Fitting a nanobody to an archaeal pyridoxamine 5'-phosphate oxidase domain

This site sets aromatic and aliphatic side chains beside a polar, positively charged patch, so a binder has to cover greasy surface without burying charges that have no partner. The target is a pyridoxamine 5'-phosphate oxidase N-terminal domain-containing protein from Archaea, and the binder is a 117-residue nanobody. All structures and binding outcomes here are predicted, not measured.

Target sequence: MDSKIIKLFEEPNLVFIATIMKDGSPQLSPVWADFKDEHVLVNTAEGRIKHKNVLRDPRVAISVVNHNNPLDMTTIRGKVIDIIPDYEYKHANKLTKKYMGKEKYPFKQPGEKRIIFKILPEKVFVLPKLKMNQDC

Starting nanobody: EVQLVESGGGLVQPGRSLTLSCAASGFNVRLFEMGWYRQAPGKQRELVAAILGGIINYADSVKGRFTISRDNAKNSIYLQMNSLRPEDTALYYCAAKGAPDSNYIYWGQGTQVTVSS

Backbone model:
């Protein structure tokens, strides 16, 4: 994975994930995410629409955009290869530090179980600054 | 500490305009879903407009009349309300959703908008 792409996930940039609905239509939602060991890690909760979608069809698309330069963006197509419980909010706490500068995830809800989508990138598209109209 | 402070409410005649402002502290508005909600007496609080990144959503009842905007440098959001109607009378709340994919919402104290002859 290109180091510039990894940096987009390490910085506090907005991330969107697209999943496949039962009827084949796309479902797009904002998420917090990072990158570790060649995988995109998306934090979410059990029972969300995106959770049900990836259990049925693991294909996903991800967009990450540099908050300082929206033309500096990456789109990834890939698959959810594992769904991992976020025990003791370890991943949520790490993301809270990245996005808010705080040590502990402050949005806990009774009965909510946080989970992590482990996403294997398969195709990566980067928008070139000088070649915006070239097909990739 | 997260804090949201609304301003700009008041009494106006039907057909007139108001601009609401919400100053945020304790987080960056560019990274969170921000919105305006309203609550009329005896009714449930309802979404008016929301913004996250470049995506904006409006309630059907305000489409074409209200505009939400964000100023990242001032860490603030705004609601431009045009062509006001008596049914727009409500307490208007600034809101910040917690992390994406979270049901937690930070609320301001609200600013009253009254549209009356």

In the starting model, the binder's CDR1 lies against target Pro12, Trp32, His67 and Met100, and its CDR2 meets target Leu14 and Pro30. CDR3 covers target Pro30, Val31, Trp32 and Phe107 and reaches the basic patch around target Arg48 and Lys50. Each variant is made from the current lead and compared with it, beginning with this design.

Ser102Gln, in the binder's CDR3, is predicted to rank below the current lead. The serine only grazes target Arg48, Tyr105 and Phe107, and with glutamine the complex cannot be modelled reliably. The longer side chain may be hard to accommodate among these large neighbours, so serine stays.

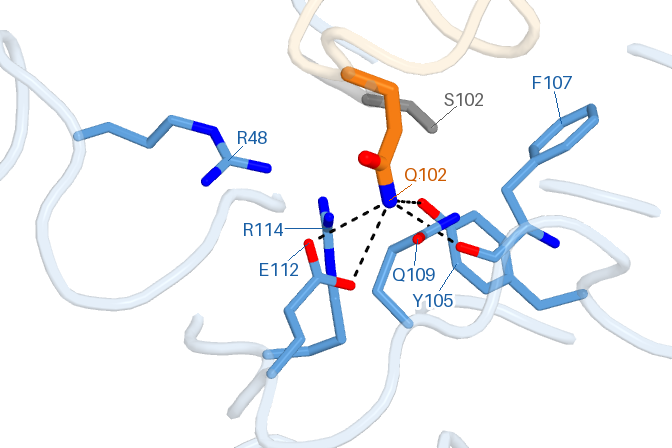
Ser102Gln near target Arg48, Tyr105 and Phe107, with the old side chain in gray, the new one in orange and target residues in blue. The close-ups each come from a single predicted structure, whose polar contacts are dashed; the text goes by what most predictions agree on, which may be fewer bonds.

The predicted effect of Arg30Gly, in CDR1, is neutral. The arginine packs against target His67 and hydrogen bonds to it, whereas glycine just brushes target Leu14. Binder Leu31 picks up packing against that histidine, which may offset the loss. The current lead keeps its arginine.

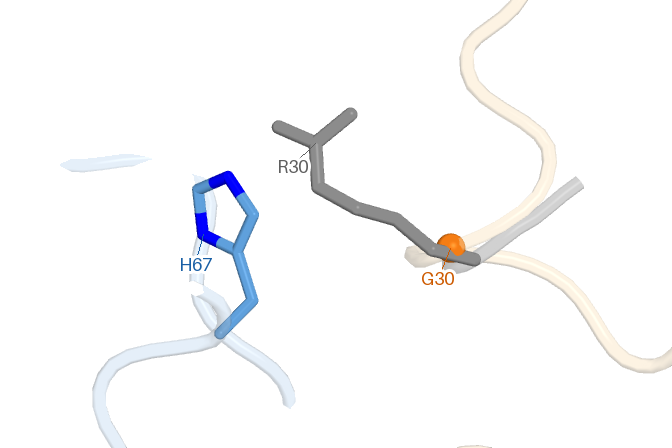
Arg30Gly beside target His67.

The Asp101Ala variant, in CDR3, is expected to engage the target less strongly than the current lead. The aspartate forms salt bridges with target Arg48 and Lys50, a hydrogen bond to target Thr44 and a backbone hydrogen bond with target Arg114. Alanine yields no dependable pose, plausibly because a methyl group cannot replace a carboxylate in such basic surroundings.

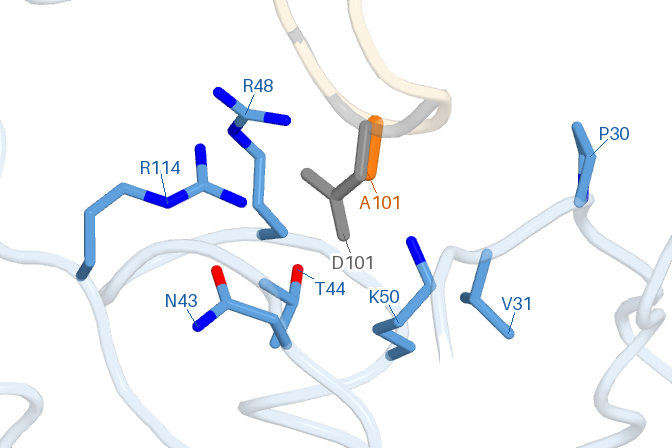
Asp101Ala among target Thr44, Arg48, Lys50 and Arg114.

For Ala99Ser, also in CDR3, computed binding is essentially unchanged. Serine keeps the alanine's packing against target Trp32 and Phe107 and adds a hydrogen bond to target Tyr105. A hydroxyl must give up water to enter an interface, and the new bond may merely repay that cost. Alanine is retained.

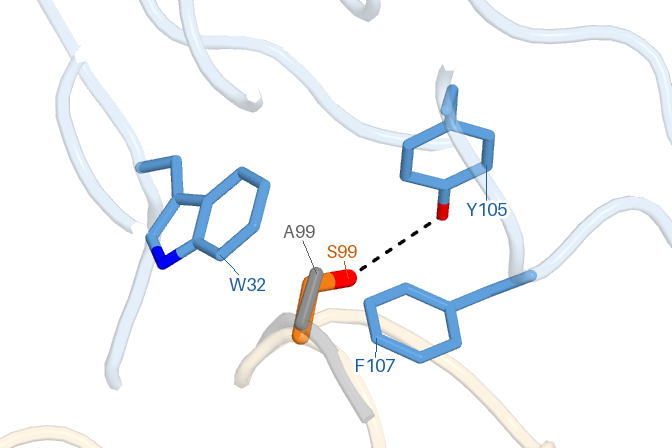
Ala99Ser with target Trp32, Tyr105 and Phe107.

Modelling places Phe27Ile, in CDR1, above the current lead. The phenylalanine has no persistent contact with the target, and isoleucine only skims target Met100. So little contact hardly explains the gain, although a smaller, branched hydrophobe might seat the loop better. Phe27Ile is carried forward.

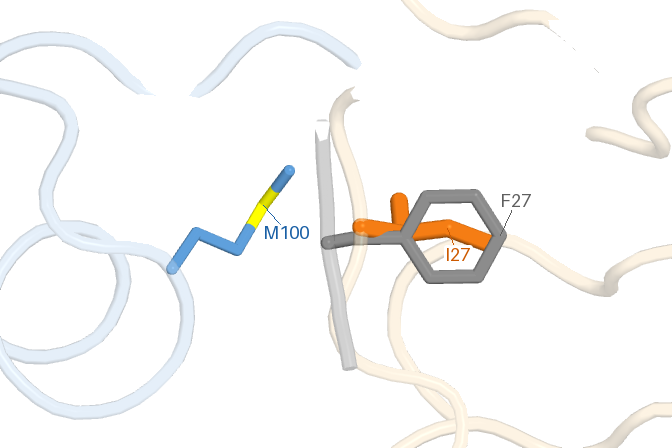
Phe27Ile near target Met100.

Ile27Lys, at the same position, brings a predicted reduction in binding. The isoleucine's light touch on target Met100 gives way to a model too uncertain to interpret. If this side chain helps seat CDR1, a flexible, charged one would probably do so less well than a compact hydrophobe. Isoleucine stays.

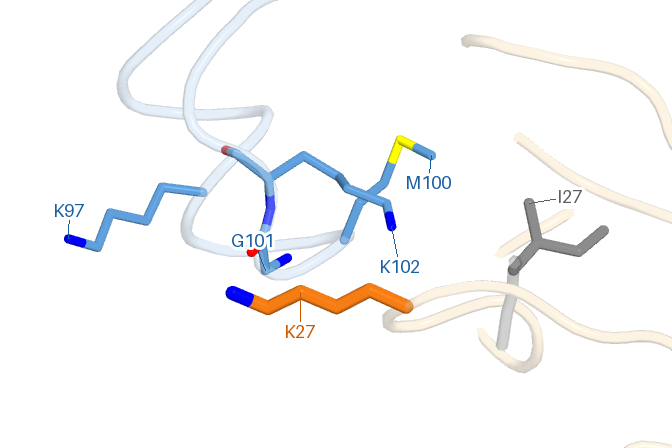
Ile27Lys laid onto the earlier design's pose, with target Lys97, Met100 and Lys102.

With Tyr104Val in CDR3, the binder is predicted to hold the target about as strongly as the current lead does. Both side chains rest on target Phe107, and valine also meets target Gln109. An aromatic ring therefore seems dispensable here, but the exchange offers no advantage and is not kept.

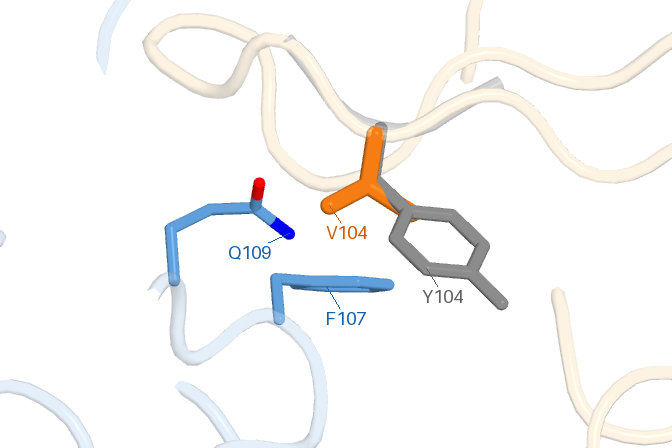
Tyr104Val beside target Phe107 and Gln109.

For Gly53Phe, in CDR2, the prediction is weaker binding. Glycine makes only glancing contact with target Leu14, and the phenylalanine variant cannot be placed with confidence. There may be too little room for a ring, or the loop may need a backbone shape that glycine adopts more easily. The current lead stands.

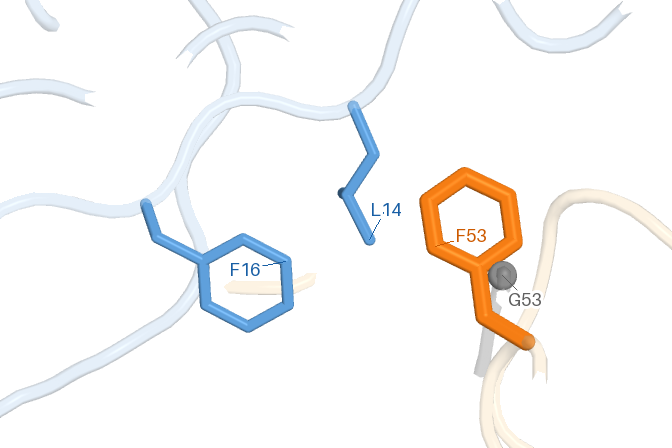
Gly53Phe near target Leu14 and Phe16.

Arg30Gly, now made on the design carrying Ile27, ranks above the current lead in the prediction. Here the arginine packs against target His67 without the hydrogen bond it had at the start. Glycine lightly touches target Leu14 and His67, and binder Leu31 again gains packing on the histidine. The same gain may now come at a smaller price, which would explain why a previously neutral mutation helps. Gly30 joins Ile27 in the current lead.

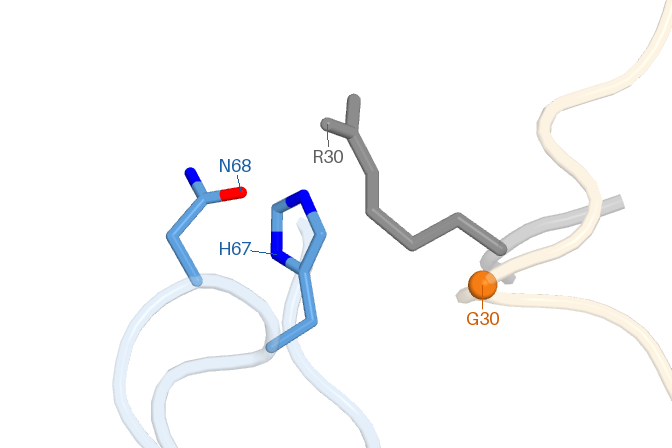
Arg30Gly with target His67 and Asn68.

The computed effect of Ile105Tyr, in the binder's CDR3, is an improvement. Neither side chain keeps any steady contact with the target, so the contacts do not explain it. An influence on loop shape is possible, since the flanking binder residues Tyr104 and Tyr106 both lie against target Phe107. The mutation is carried forward.

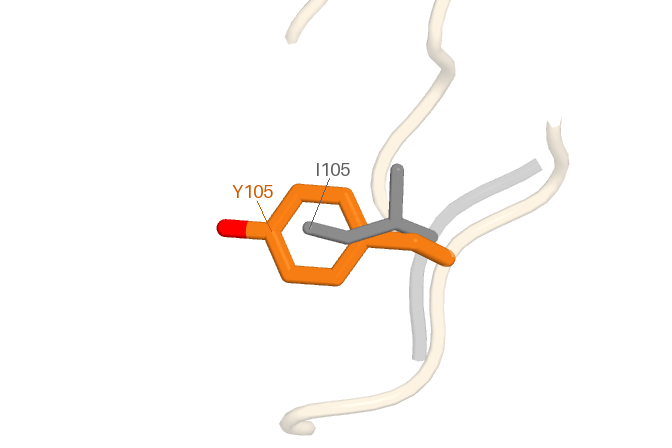
Ile105Tyr in the binder, with no target residue close enough to be drawn.

The Gly98Leu variant, in CDR3, is modelled as engaging the target far less strongly than the current lead. Glycine sits just within reach of target Phe107, while leucine leaves the binder without a trustworthy pose. Added bulk or lost backbone freedom could displace binder residues 99 to 101, which lie directly on the target. Glycine is kept.

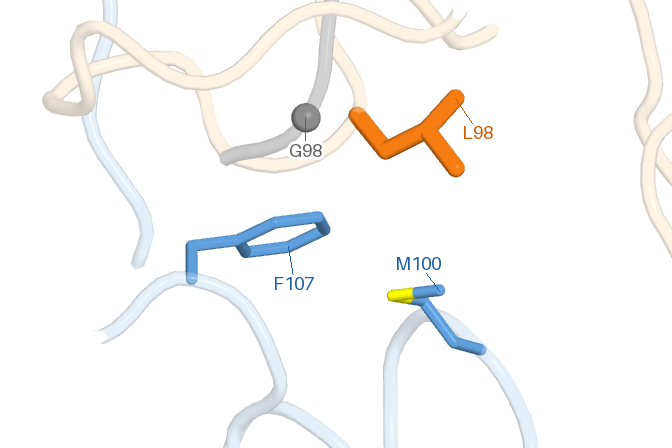
Gly98Leu near target Met100 and Phe107.

For Pro100Phe, two residues along CDR3, predicted binding is greatly weakened. The proline fits against target Pro30, Val31 and Trp32, and phenylalanine keeps these partners while adding target Leu14. The contacts alone do not account for the loss. Proline's compact ring and restrained backbone probably matter more than extra reach, and it remains in place.

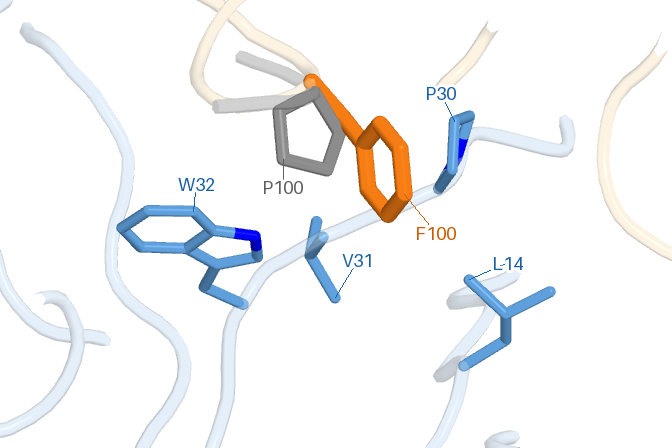
Pro100Phe with target Leu14, Pro30, Val31 and Trp32.

The prediction puts Leu31Asn, in CDR1, far below the current lead. Leucine packs against target Pro12, Asn13 and His67, and asparagine exchanges all of this for a hydrogen bond to the backbone of target Pro12. The two side chains are similar in size, which suggests that a polar amide is a poor substitute for nonpolar surface here.

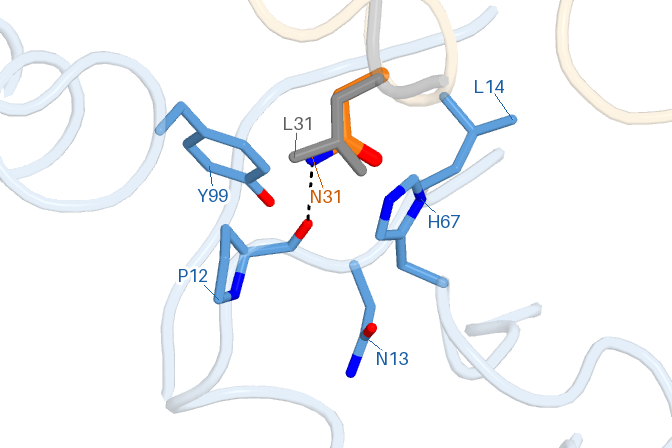
Leu31Asn among target Pro12, Asn13 and His67.

The expected effect of Gly53Trp, back in CDR2, is a large reduction in binding. Where glycine scarcely reaches target Leu14, tryptophan lies against target Leu14, Phe16 and Val65. However, binder Leu52 loses its packing on target Phe16, and binder Asp101 loses the backbone hydrogen bond it has with target Arg48 in the current lead. The indole appears to make room for itself by disturbing the fit elsewhere.

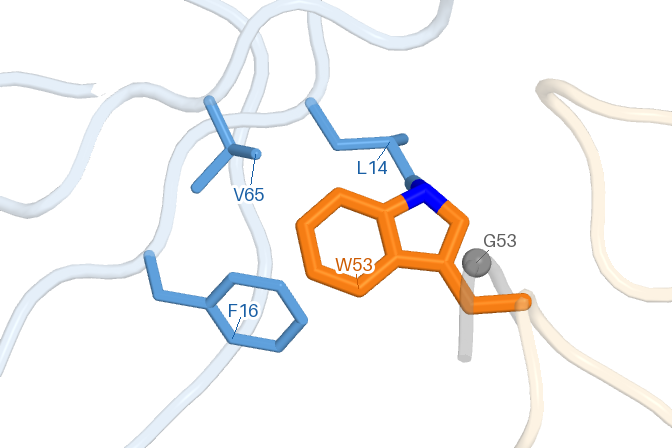
Gly53Trp with target Leu14, Phe16 and Val65.

The Asp101Ile variant, in CDR3, is predicted to bind much less strongly than the current lead. In that lead, the aspartate hydrogen bonds to target Thr44 and pairs with target Lys50, alongside its backbone bond with target Arg48. Isoleucine gives no reliable arrangement. Since both a small and a larger hydrophobe fall short, the missing carboxylate is the likeliest cause.

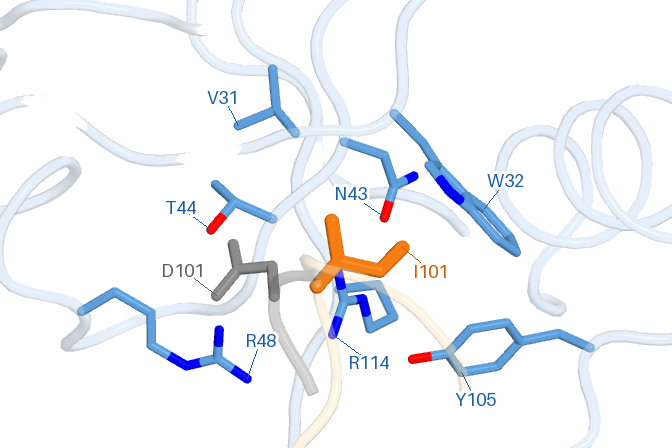
Asp101Ile near target Asn43, Thr44, Arg48 and Arg114.

For Gly53Ile, in CDR2, computed binding is far weaker. Isoleucine replaces glycine's marginal contact with packing on target Leu14 and Phe16, but binder Leu52 and Ile55 both lose their hold on that phenylalanine. Aromatic and aliphatic replacements alike fare poorly, suggesting that glycine leaves its neighbours the space or the loop shape they need to reach the target.

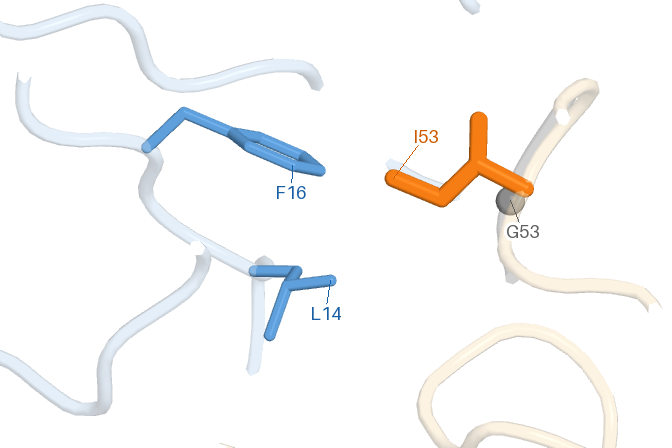
Gly53Ile beside target Leu14 and Phe16.

Modelling ranks Leu31Ala, in CDR1, far below the current lead. The leucine's packing against target Pro12, Asn13 and His67 disappears, leaving alanine in faint contact with target Pro12 and Leu14. Being nonpolar is apparently insufficient when the side chain is too short to span this patch.

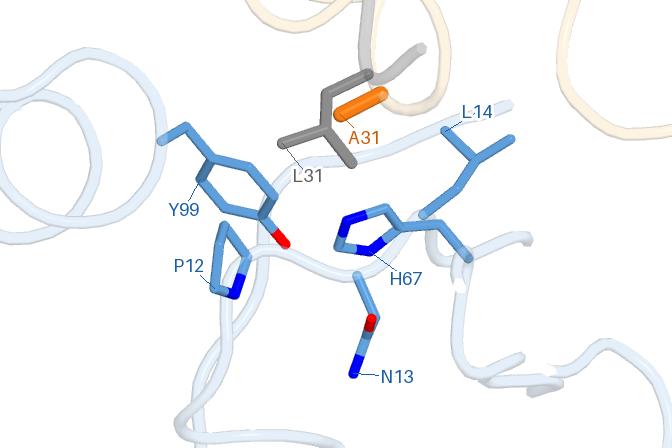
Leu31Ala with target Pro12, Asn13, Leu14 and His67.

The predicted effect of Leu31Val is a reduction in binding. Valine holds on to target His67 but gives up the leucine's packing on target Pro12 and Asn13. The loss is milder than with alanine or asparagine, consistent with a shorter branched hydrophobe doing part of the job. Leucine stays.

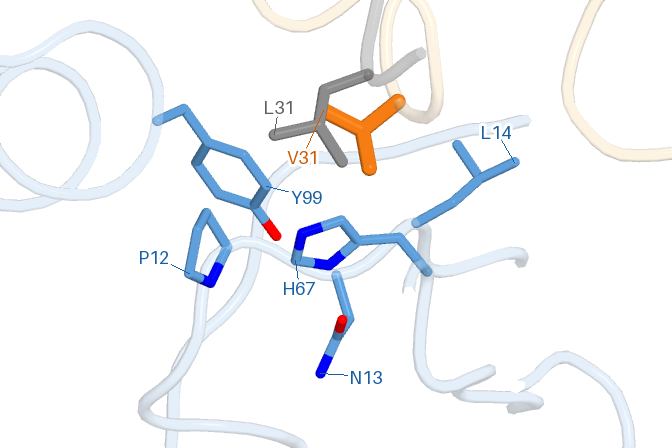
Leu31Val among target Pro12, Asn13 and His67.

The best design of the series carries Phe27Ile, Arg30Gly and Ile105Tyr. It is predicted to bind far better than the starting nanobody, with moderate confidence in its modelled interface.

Final sequence: EVQLVESGGGLVQPGRSLTLSCAASGINVGLFEMGWYRQAPGKQRELVAAILGGIINYADSVKGRFTISRDNAKNSIYLQMNSLRPEDTALYYCAAKGAPDSNYYYWGQGTQVTVSS

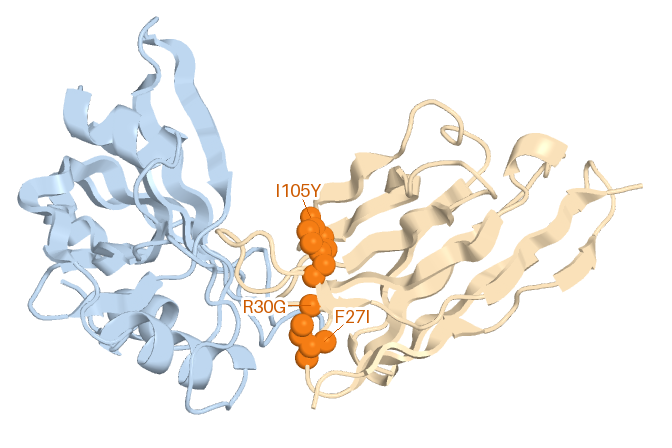
The whole final complex, with the target in pale blue, the binder in pale orange and the side chains that differ from the start as orange spheres.

Against this target, the predictions favor closely fitted nonpolar contacts around an acidic anchor. That anchor is binder Asp101, facing target Thr44, Arg48 and Lys50. Beside it, binder position 100 favors proline against target Pro30, Val31 and Trp32, while binder position 31 favors a hydrophobe with leucine's reach, bridging target Pro12, Asn13 and His67. Binder Ala99, Ser102, Tyr104 and Tyr106 gather around target Phe107, with serine tolerated at 99 and valine at 104. Binder Phe32 covers target Trp32 and Met100, and binder Leu52 and Ile55 share target Phe16, although no variant tests those side chains.

At binder positions with little direct contact, the models prefer isoleucine at 27, tyrosine at 105 and, once Ile27 is present, glycine at 30. They argue against lysine at 27, glutamine at 102, a shorter or polar residue at 31 and removal of the carboxylate at 101. They also disfavor bulky replacements for binder Gly53, Gly98 and Pro100, even where the larger side chain touches more of the target.